# Mutating a nanobody against a bacterial peptidyl-prolyl cis-trans isomerase

The nanobody covers a hydrophobic, largely aromatic pocket on a bacterial peptidyl-prolyl cis-trans isomerase. Strands, a helix and neighboring loops form the site, whose rim offers polar side chains and backbone groups for hydrogen bonding. Every outcome here is computed from the interface of a predicted structure, and nothing is measured.

Target sequence: MVVPTTPAPTSMEVADLIKGTGTVLKTGDKFTAQYVLADYASHNDLQSSWSQGGFSATLSTGNLIAGWVKGLPGMKVGGRRELIIPPSLAYGAAGQSGIPGNDTLVFIVDLLKIG

Starting nanobody: EVQLQASGGGLVQAGGSLRLSCAASGRTFSIYAMAWFRQAPGKEREFVTAIRWGGGSTSYTDSVKGRFTISRDNAKNTVYLEMNSLKPEDTAVYYCATYKFFLFINTEEEENYGYWGQGTQVTVSS

Co-folded model of the target and the binder:
């Protein structure tokens, strides 16, 4: 995964790397995706769903980190989206096991299916 | 990649206490939340309690609040469930589980848990 070398942004950045042609993802939808996660500062890959057979969830507040809930709507099936998520929309000052506090995260998300 | 071993179940009289353990091994250093679920005979598996690794926040289903306490020992990669004032309706197989992915934050949603222990039987006689 390629992580930018510039200073971490203060707000979430969203970029479509591949625009999909299928159904549009909305907040509240159940979906299936693949993703790769890297730490912005260290550029280390932290997790990938590809080795786990994909990732399925409901895109809702309280279920997934806020950066996904705010950043994925509007994505179309078949698309690939980059999210650079500040700690306020991820794990905050507290962090999580394997993720330091105040950590900016980079996701590449492929939307495979809605429903 | 994560193996969970639940233990500490047994037979106990109503009003008694038990302590369950769930030891994690394998790639355990990425544990994000651990939970206990239980399944009584003929019933659906239900959420009991969970603890987040970061920050250590806990949640409990209403029927166990004040009686059950979840805790963890990071050095041993183990969580504990202290069960006090046990009632016959607490009889169930108790399962420990952990997330598979960092992204989940809802600790009560069974579908968010990807690694499960075999379970340990708790039987509370009246």
């Amino acid at each position: 995964m390629v992580v930018p070398t510039t200073p971490a942004p203060t707000s979430m950045e969203v970029a479509d790397l591949i625009k999909g042609t299928g159904t549009v993802l909305k907040t509240g939808d159940k979906f299936t995706a693949q993703y790769v996660l890297a730490d912005y500062a260290s550029h280390n890959d932290l997790q990938s769903s590809w080795s786990q057979g994909g990732f399925s969830a409901t895109l809702s507040t309280g279920n997934l980190i806020a950066g996904w809930v705010k950043g994925l709507p509007g994505m179309k099936v078949g698309g690939r989206r980059e999210l650079i998520i500040p700690p306020s929309l991820a794990y905050g000052a507290a962090g999580q096991s394997g993720i330091p506090g105040n950590d900016t995260l980079v996701f590449i998300v492929d939307l495979l299916k809605i429903g | 990649e994560v193996q969970l071993q639940a233990s500490g179940g047994g037979l106990v009289q109503a009003g008694g206490s038990l302590r369950l353990s769930c030891a994690a091994s394998g790639r355990t250093f990425s544990i994000y939340a651990m939970a206990w679920f239980r399944q009584a005979p003929g019933k659906e598996r239900e959420f009991v309690t969970a603890i987040r690794w970061g920050g250590g926040s806990t949640s409990y289903t209403d029927s166990v609040k004040g009686r059950f306490t979840i805790s963890r020992d990071n050095a041993k990669n183990t969580v504990y469930l202290e069960m006090n004032s046990l009632k016959p309706e607490d009889t169930a197989v108790y399962y420990c589980a952990t997330y598979k992915f960092f992204l989940f934050i809802n600790t009560e949603e069974e579908e968010n848990y990807g690694y499960w222990g075999q379970g340990t039987q708790v039987t509370v006689s009246s």

The binder's CDR3 makes most of the contacts. Its Leu103 sits among target Tyr35, Phe55, Ile65, Trp68 and Phe107, flanked by binder Phe101, Phe102, Phe104 and Ile105. CDR1 and CDR2 meet the target loop bearing Gln96 and Ser97. Each mutant is made from, and compared with, the best design so far, called the template.

## 1. Ile105 to Thr

Mutating Ile105 to Thr leaves the ranking about the same, and the template is unchanged. Isoleucine lies against target Gly62, Asn63 and Leu64. Threonine hydrogen-bonds to their backbone and touches Leu64 and Ile65, so polar contacts may compensate for its smaller nonpolar surface.

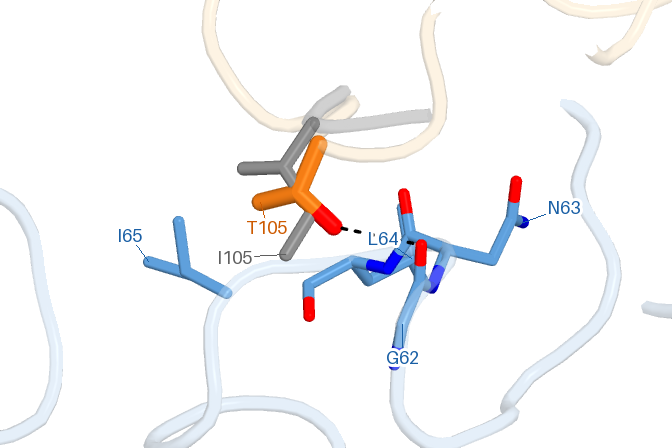
Ile105 (gray) to Thr (orange), with target Gly62, Asn63, Leu64 and Ile65 in blue. Dashes in these pictures mark polar contacts in a single prediction; the text follows the consensus of the predictions, so the two can differ.

## 2. Lys100 to His and Ile105 to Leu

The mutant combining Lys100 to His and Ile105 to Leu ranks lower and is discarded. Histidine retains lysine's contact with target Gln52 and adds hydrogen bonds to Gln52 and Gln47, while leucine extends to target Ile65. However, binder Leu103 loses target Ile65 and Phe107 as it gains Leu64. Poorer seating in the pocket may outweigh the new bonds.

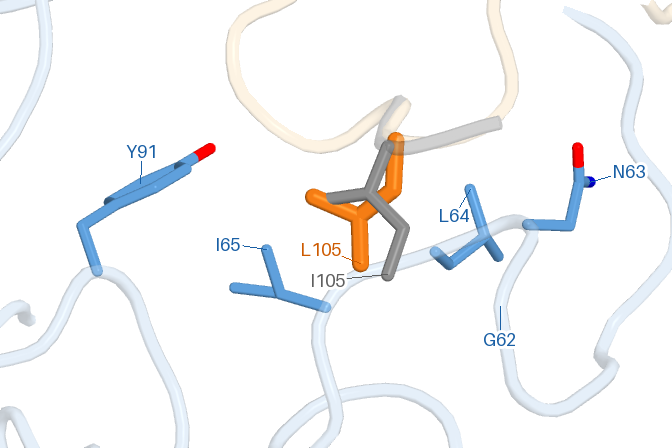
Ile105 to Leu, with target Gly62 through Ile65 and Tyr91.

## 3. Phe101 to Gln and Glu111 to Asn

Together, Phe101 to Gln and Glu111 to Asn are expected to reduce affinity, so the template stands. The phenyl ring spans target Tyr35, Ser49, Gln52 and Phe55, whereas glutamine only touches Phe55 and hydrogen-bonds to Gln52. Binder position 111 has no stable contact in either form, making the lost ring the likelier cause.

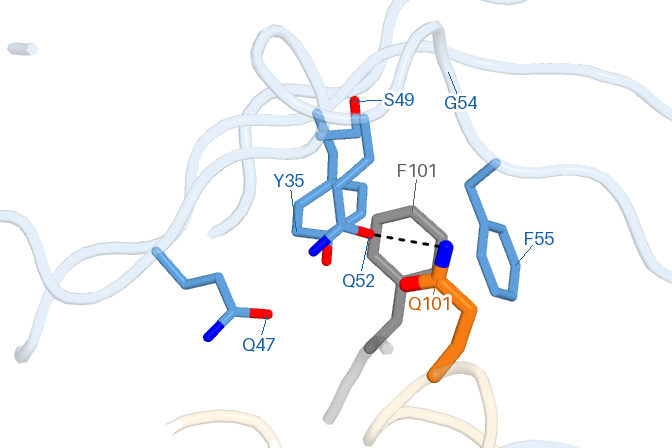
Phe101 to Gln, beside target Tyr35, Ser49, Gln52 and Phe55.

## 4. Leu103 to Phe

With Leu103 mutated to Phe, the design ranks lower and is not kept. Leucine occupies the pocket while its backbone hydrogen-bonds to target Ile65 and Tyr91. Phenylalanine cannot be placed reliably, so its contacts are unknown, though the ring may simply be too bulky.

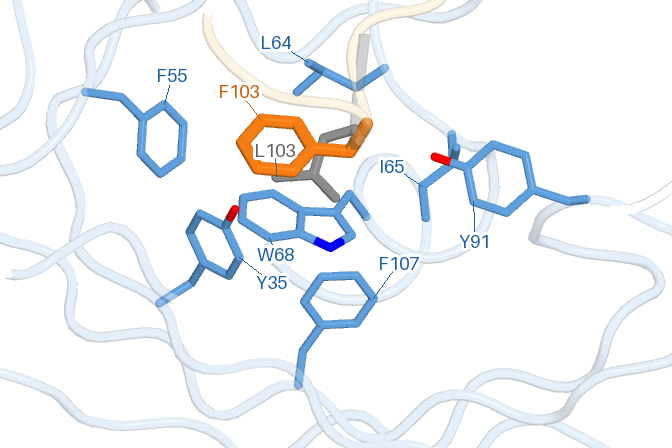
Leu103 to Phe, with target Tyr35, Phe55, Ile65, Trp68 and Phe107.

## 5. Gly54 to Val and Phe102 to Ile

Pairing Gly54 to Val with Phe102 to Ile gives a mutant that ranks far higher and becomes the template. In CDR2, valine rests against target Gln96, which glycine only grazed. In CDR3, isoleucine gives up target Leu46, keeps Leu37, Gln47 and Ile99, and adds packing against Tyr91 and Gln96, with its backbone hydrogen bonds preserved. Both branched side chains may fit this edge of the pocket more closely, but their contributions cannot be separated.

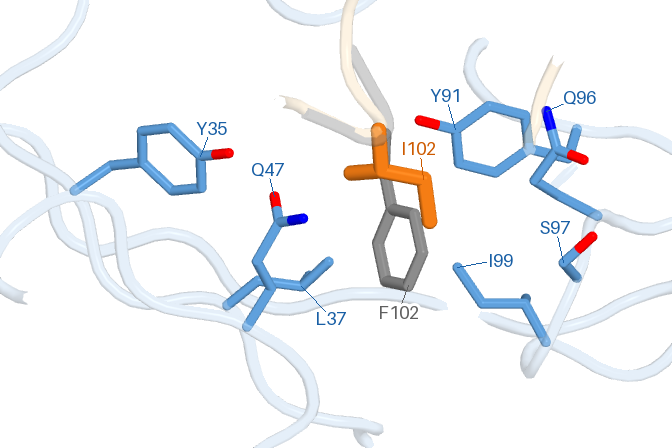
Phe102 to Ile, among target Leu37, Gln47, Tyr91, Gln96 and Ile99.

## 6. Phe101 to Met

Phe101 to Met is expected to reduce affinity sharply and is rejected. Methionine reaches the same target residues as the ring, but binder Lys100 loses target Gln52, and binder Ile102 loses its backbone bond to target Gln47. A rigid aromatic ring may hold the neighboring CDR3 residues in place better than a flexible chain does.

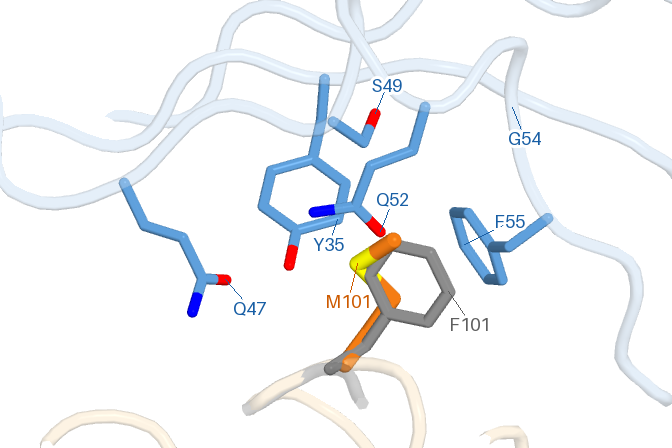
Phe101 to Met, beside target Tyr35, Gln47, Ser49, Gln52 and Phe55.

## 7. Tyr32 to His and Phe101 to Gln

A mutant carrying Tyr32 to His and Phe101 to Gln ranks far lower, leaving the template in place. In the template, Tyr32 hydrogen-bonds to target Gln47 and lies against Gln96 and Ser97. The shorter histidine keeps only Gln96, and glutamine at 101 keeps only target Phe55. Either loss could contribute.

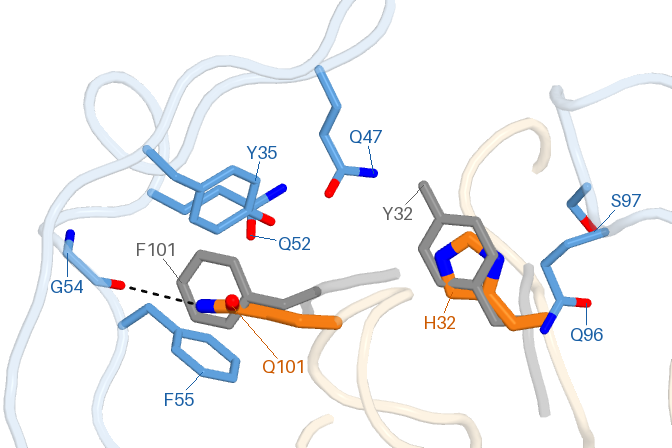
Phe101 to Gln and Tyr32 to His, with target Tyr35, Gln47, Phe55, Gln96 and Ser97.

## 8. Ile31 to Thr and Tyr32 to Gly

Mutating Ile31 to Thr and Tyr32 to Gly is expected to reduce affinity greatly, and neither is retained. Position 31 loses its backbone bond to target Ser97. Glycine, lacking a side chain, cannot reach target Gln47 and only brushes Gln96 and Ser97. Binder Ile102 also loses target Leu37 and its bond to Gln47, suggesting that CDR1 helps support CDR3.

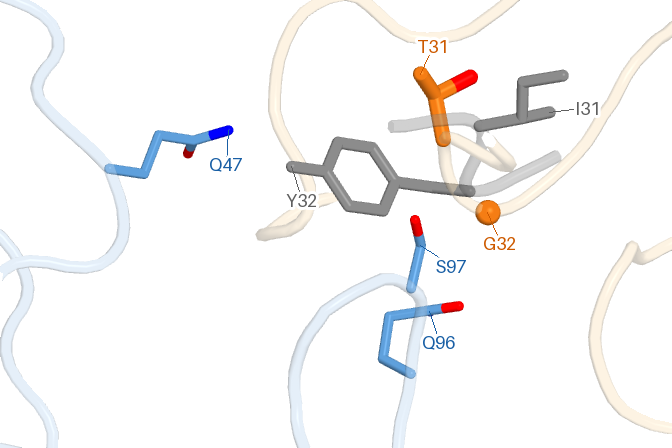
Tyr32 to Gly and Ile31 to Thr, with target Gln47, Gln96 and Ser97.

## 9. Leu103 to Val

The Leu103 to Val mutant ranks higher and is adopted as the template. Valine keeps target Tyr35, Phe55, Trp68 and Phe107. It no longer packs against target Ile65, although their backbone hydrogen bond persists. No new contact explains the gain, but the smaller side chain may fit with less strain.

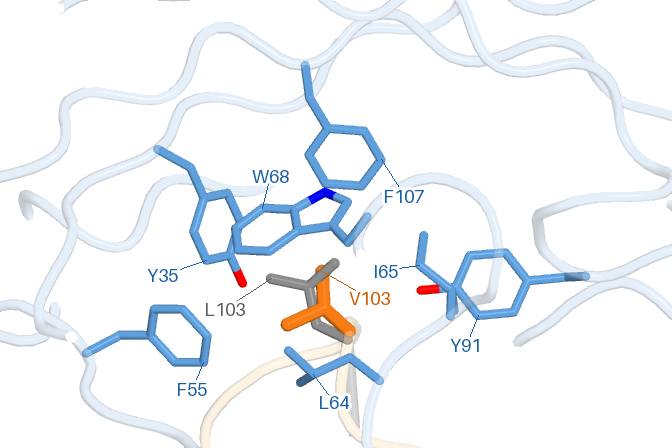
Leu103 to Val, among target Tyr35, Phe55, Ile65, Trp68 and Phe107.

## 10. Val103 to Ile and Asn106 to Tyr

With Val103 to Ile and Asn106 to Tyr, the design ranks far lower and is set aside. Isoleucine keeps valine's contacts and restores packing against target Ile65. Tyrosine exchanges asparagine's backbone bond to target Gly62 for one to Asn63, but no longer packs there. Binder Ile31, Tyr32 and Val54 each lose an interaction, so added bulk at either site may shift the nanobody.

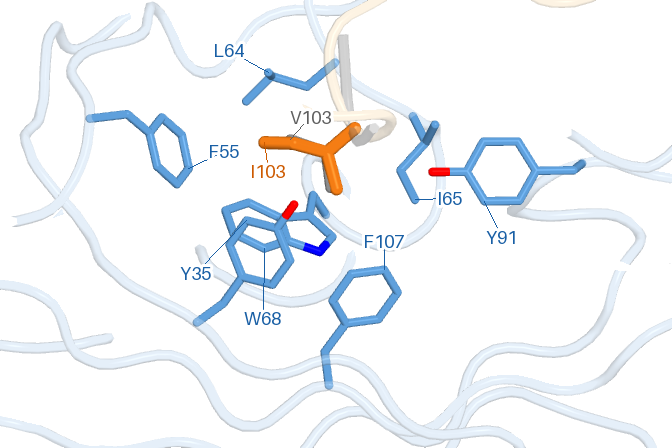
Val103 to Ile, among target Tyr35, Phe55, Ile65, Trp68 and Phe107.

## 11. Gly55 to Thr and Tyr115 to Ile

The combination of Gly55 to Thr and Tyr115 to Ile is expected to enhance affinity, and both enter the template. Threonine makes a glancing contact with target Ala94, where glycine had no stable partner. Isoleucine forfeits tyrosine's hydrogen bond to target Gln52 and gains nothing lasting in return. These contacts do not explain the improvement.

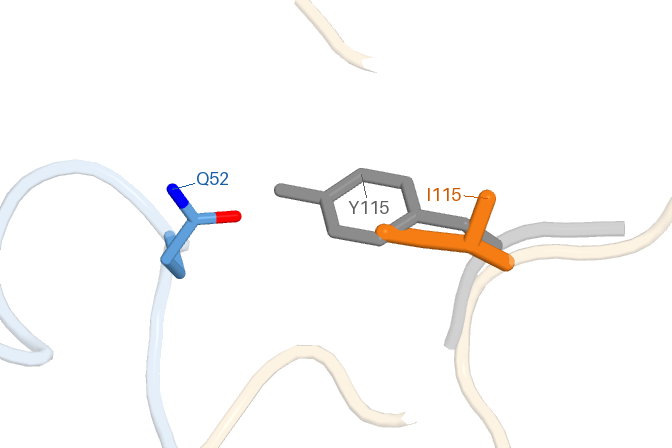
Tyr115 to Ile, with target Gln52.

## 12. Tyr32 to Asn and Val54 to Gly

Changing Tyr32 to Asn and Val54 to Gly yields a mutant that ranks far lower and is dropped. Asparagine touches target Gln96 but loses Ser97 and the bond to Gln47, while glycine only skims the loop that valine rested on. Binder Phe29 gains contacts with target Leu46 and Ser97, apparently too little to compensate.

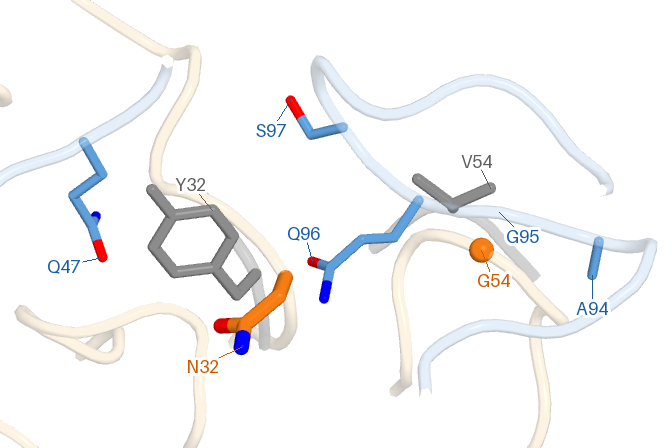
Tyr32 to Asn and Val54 to Gly, with target Gln47 and Ala94 through Ser97.

## 13. Val54 to His and Phe101 to Thr

Val54 to His with Phe101 to Thr is expected to reduce affinity, so the template is retained. Histidine preserves the contact with target Gln96. Threonine keeps target Tyr35 and Phe55 but misses Ser49 and Gln52, and CDR3 loses backbone bonds to target Gln47 and Gly62. This points toward position 101 without isolating it.

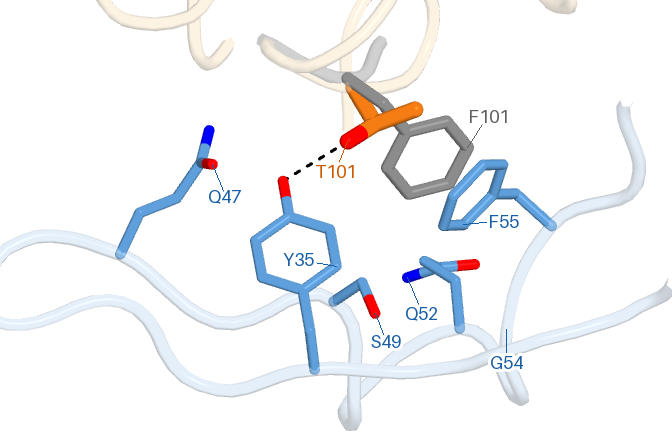
Phe101 to Thr, beside target Tyr35, Ser49, Gln52 and Phe55.

## 14. Ile102 to Thr

On its own, Ile102 to Thr ranks far lower and is not carried forward. Threonine keeps both backbone bonds and adds a hydrogen bond to target Tyr91, but loses target Leu37, Gln96 and Ile99. Nonpolar packing appears to matter more here than an extra polar bond.

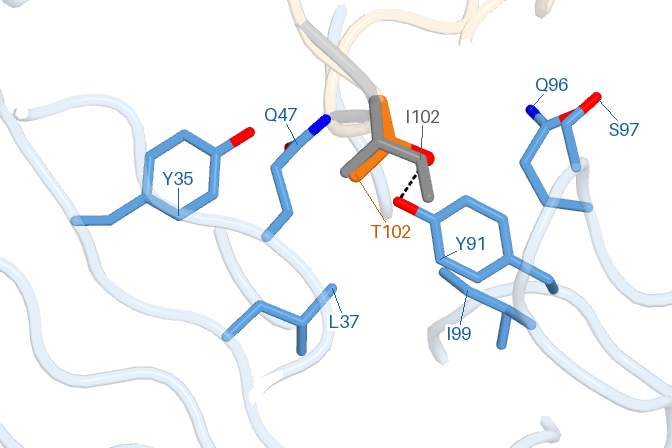
Ile102 to Thr, among target Leu37, Gln47, Tyr91, Gln96 and Ile99.

## 15. Thr55 to Asp and Ile105 to Leu

The mutant with Thr55 to Asp and Ile105 to Leu ranks lower, and the template holds. Aspartate loses the light contact with target Ala94. Leucine keeps target Leu64, Ile65 and the backbone bond to Asn63, but stops packing against Gly62 and Asn63. These losses may outweigh gains elsewhere, including a salt bridge between binder Glu111 and target Lys30.

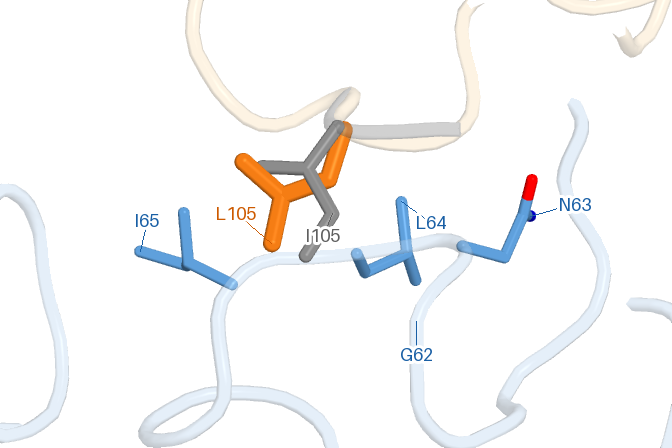
Ile105 to Leu, with target Gly62, Asn63, Leu64 and Ile65.

## The final design

The best design is mutant 11, which carries Gly54 to Val, Gly55 to Thr, Phe102 to Ile, Leu103 to Val and Tyr115 to Ile. It ranks far higher than the starting nanobody, and its interface is predicted with confidence.

Final sequence: EVQLQASGGGLVQAGGSLRLSCAASGRTFSIYAMAWFRQAPGKEREFVTAIRWVTGSTSYTDSVKGRFTISRDNAKNTVYLEMNSLKPEDTAVYYCATYKFIVFINTEEEENYGIWGQGTQVTVSS

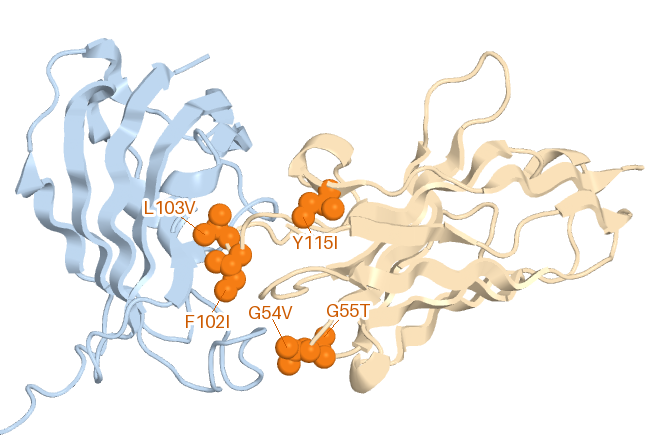
The final complex, with the target in pale blue, the binder in pale orange and the side chains that differ from the start as orange spheres.

## What the target wants from a binder

The predictions favor a hydrophobic CDR3 segment held by backbone hydrogen bonds to target Gln47, Gly62, Asn63, Ile65 and Tyr91. On the binder, they prefer phenylalanine at 101, nonpolar isoleucine at 102 and compact valine at 103 in the aromatic pocket. Binder Phe104 covers target Phe55, Ala57 and Leu64, though no alternative is tested, and position 105 accepts isoleucine or threonine. At the rim, the favored designs have Tyr32 bridging target Gln47 and the Gln96 loop, with Val54 against Gln96.

The predictions argue against replacing the ring at 101, placing a small polar residue at 102 or putting an aromatic residue at 103. Shorter side chains at 32 and leucine at 105 also look unfavorable, although that evidence comes only from double mutants. Added hydrogen bonds or salt bridges are not expected to make up for lost packing in the pocket.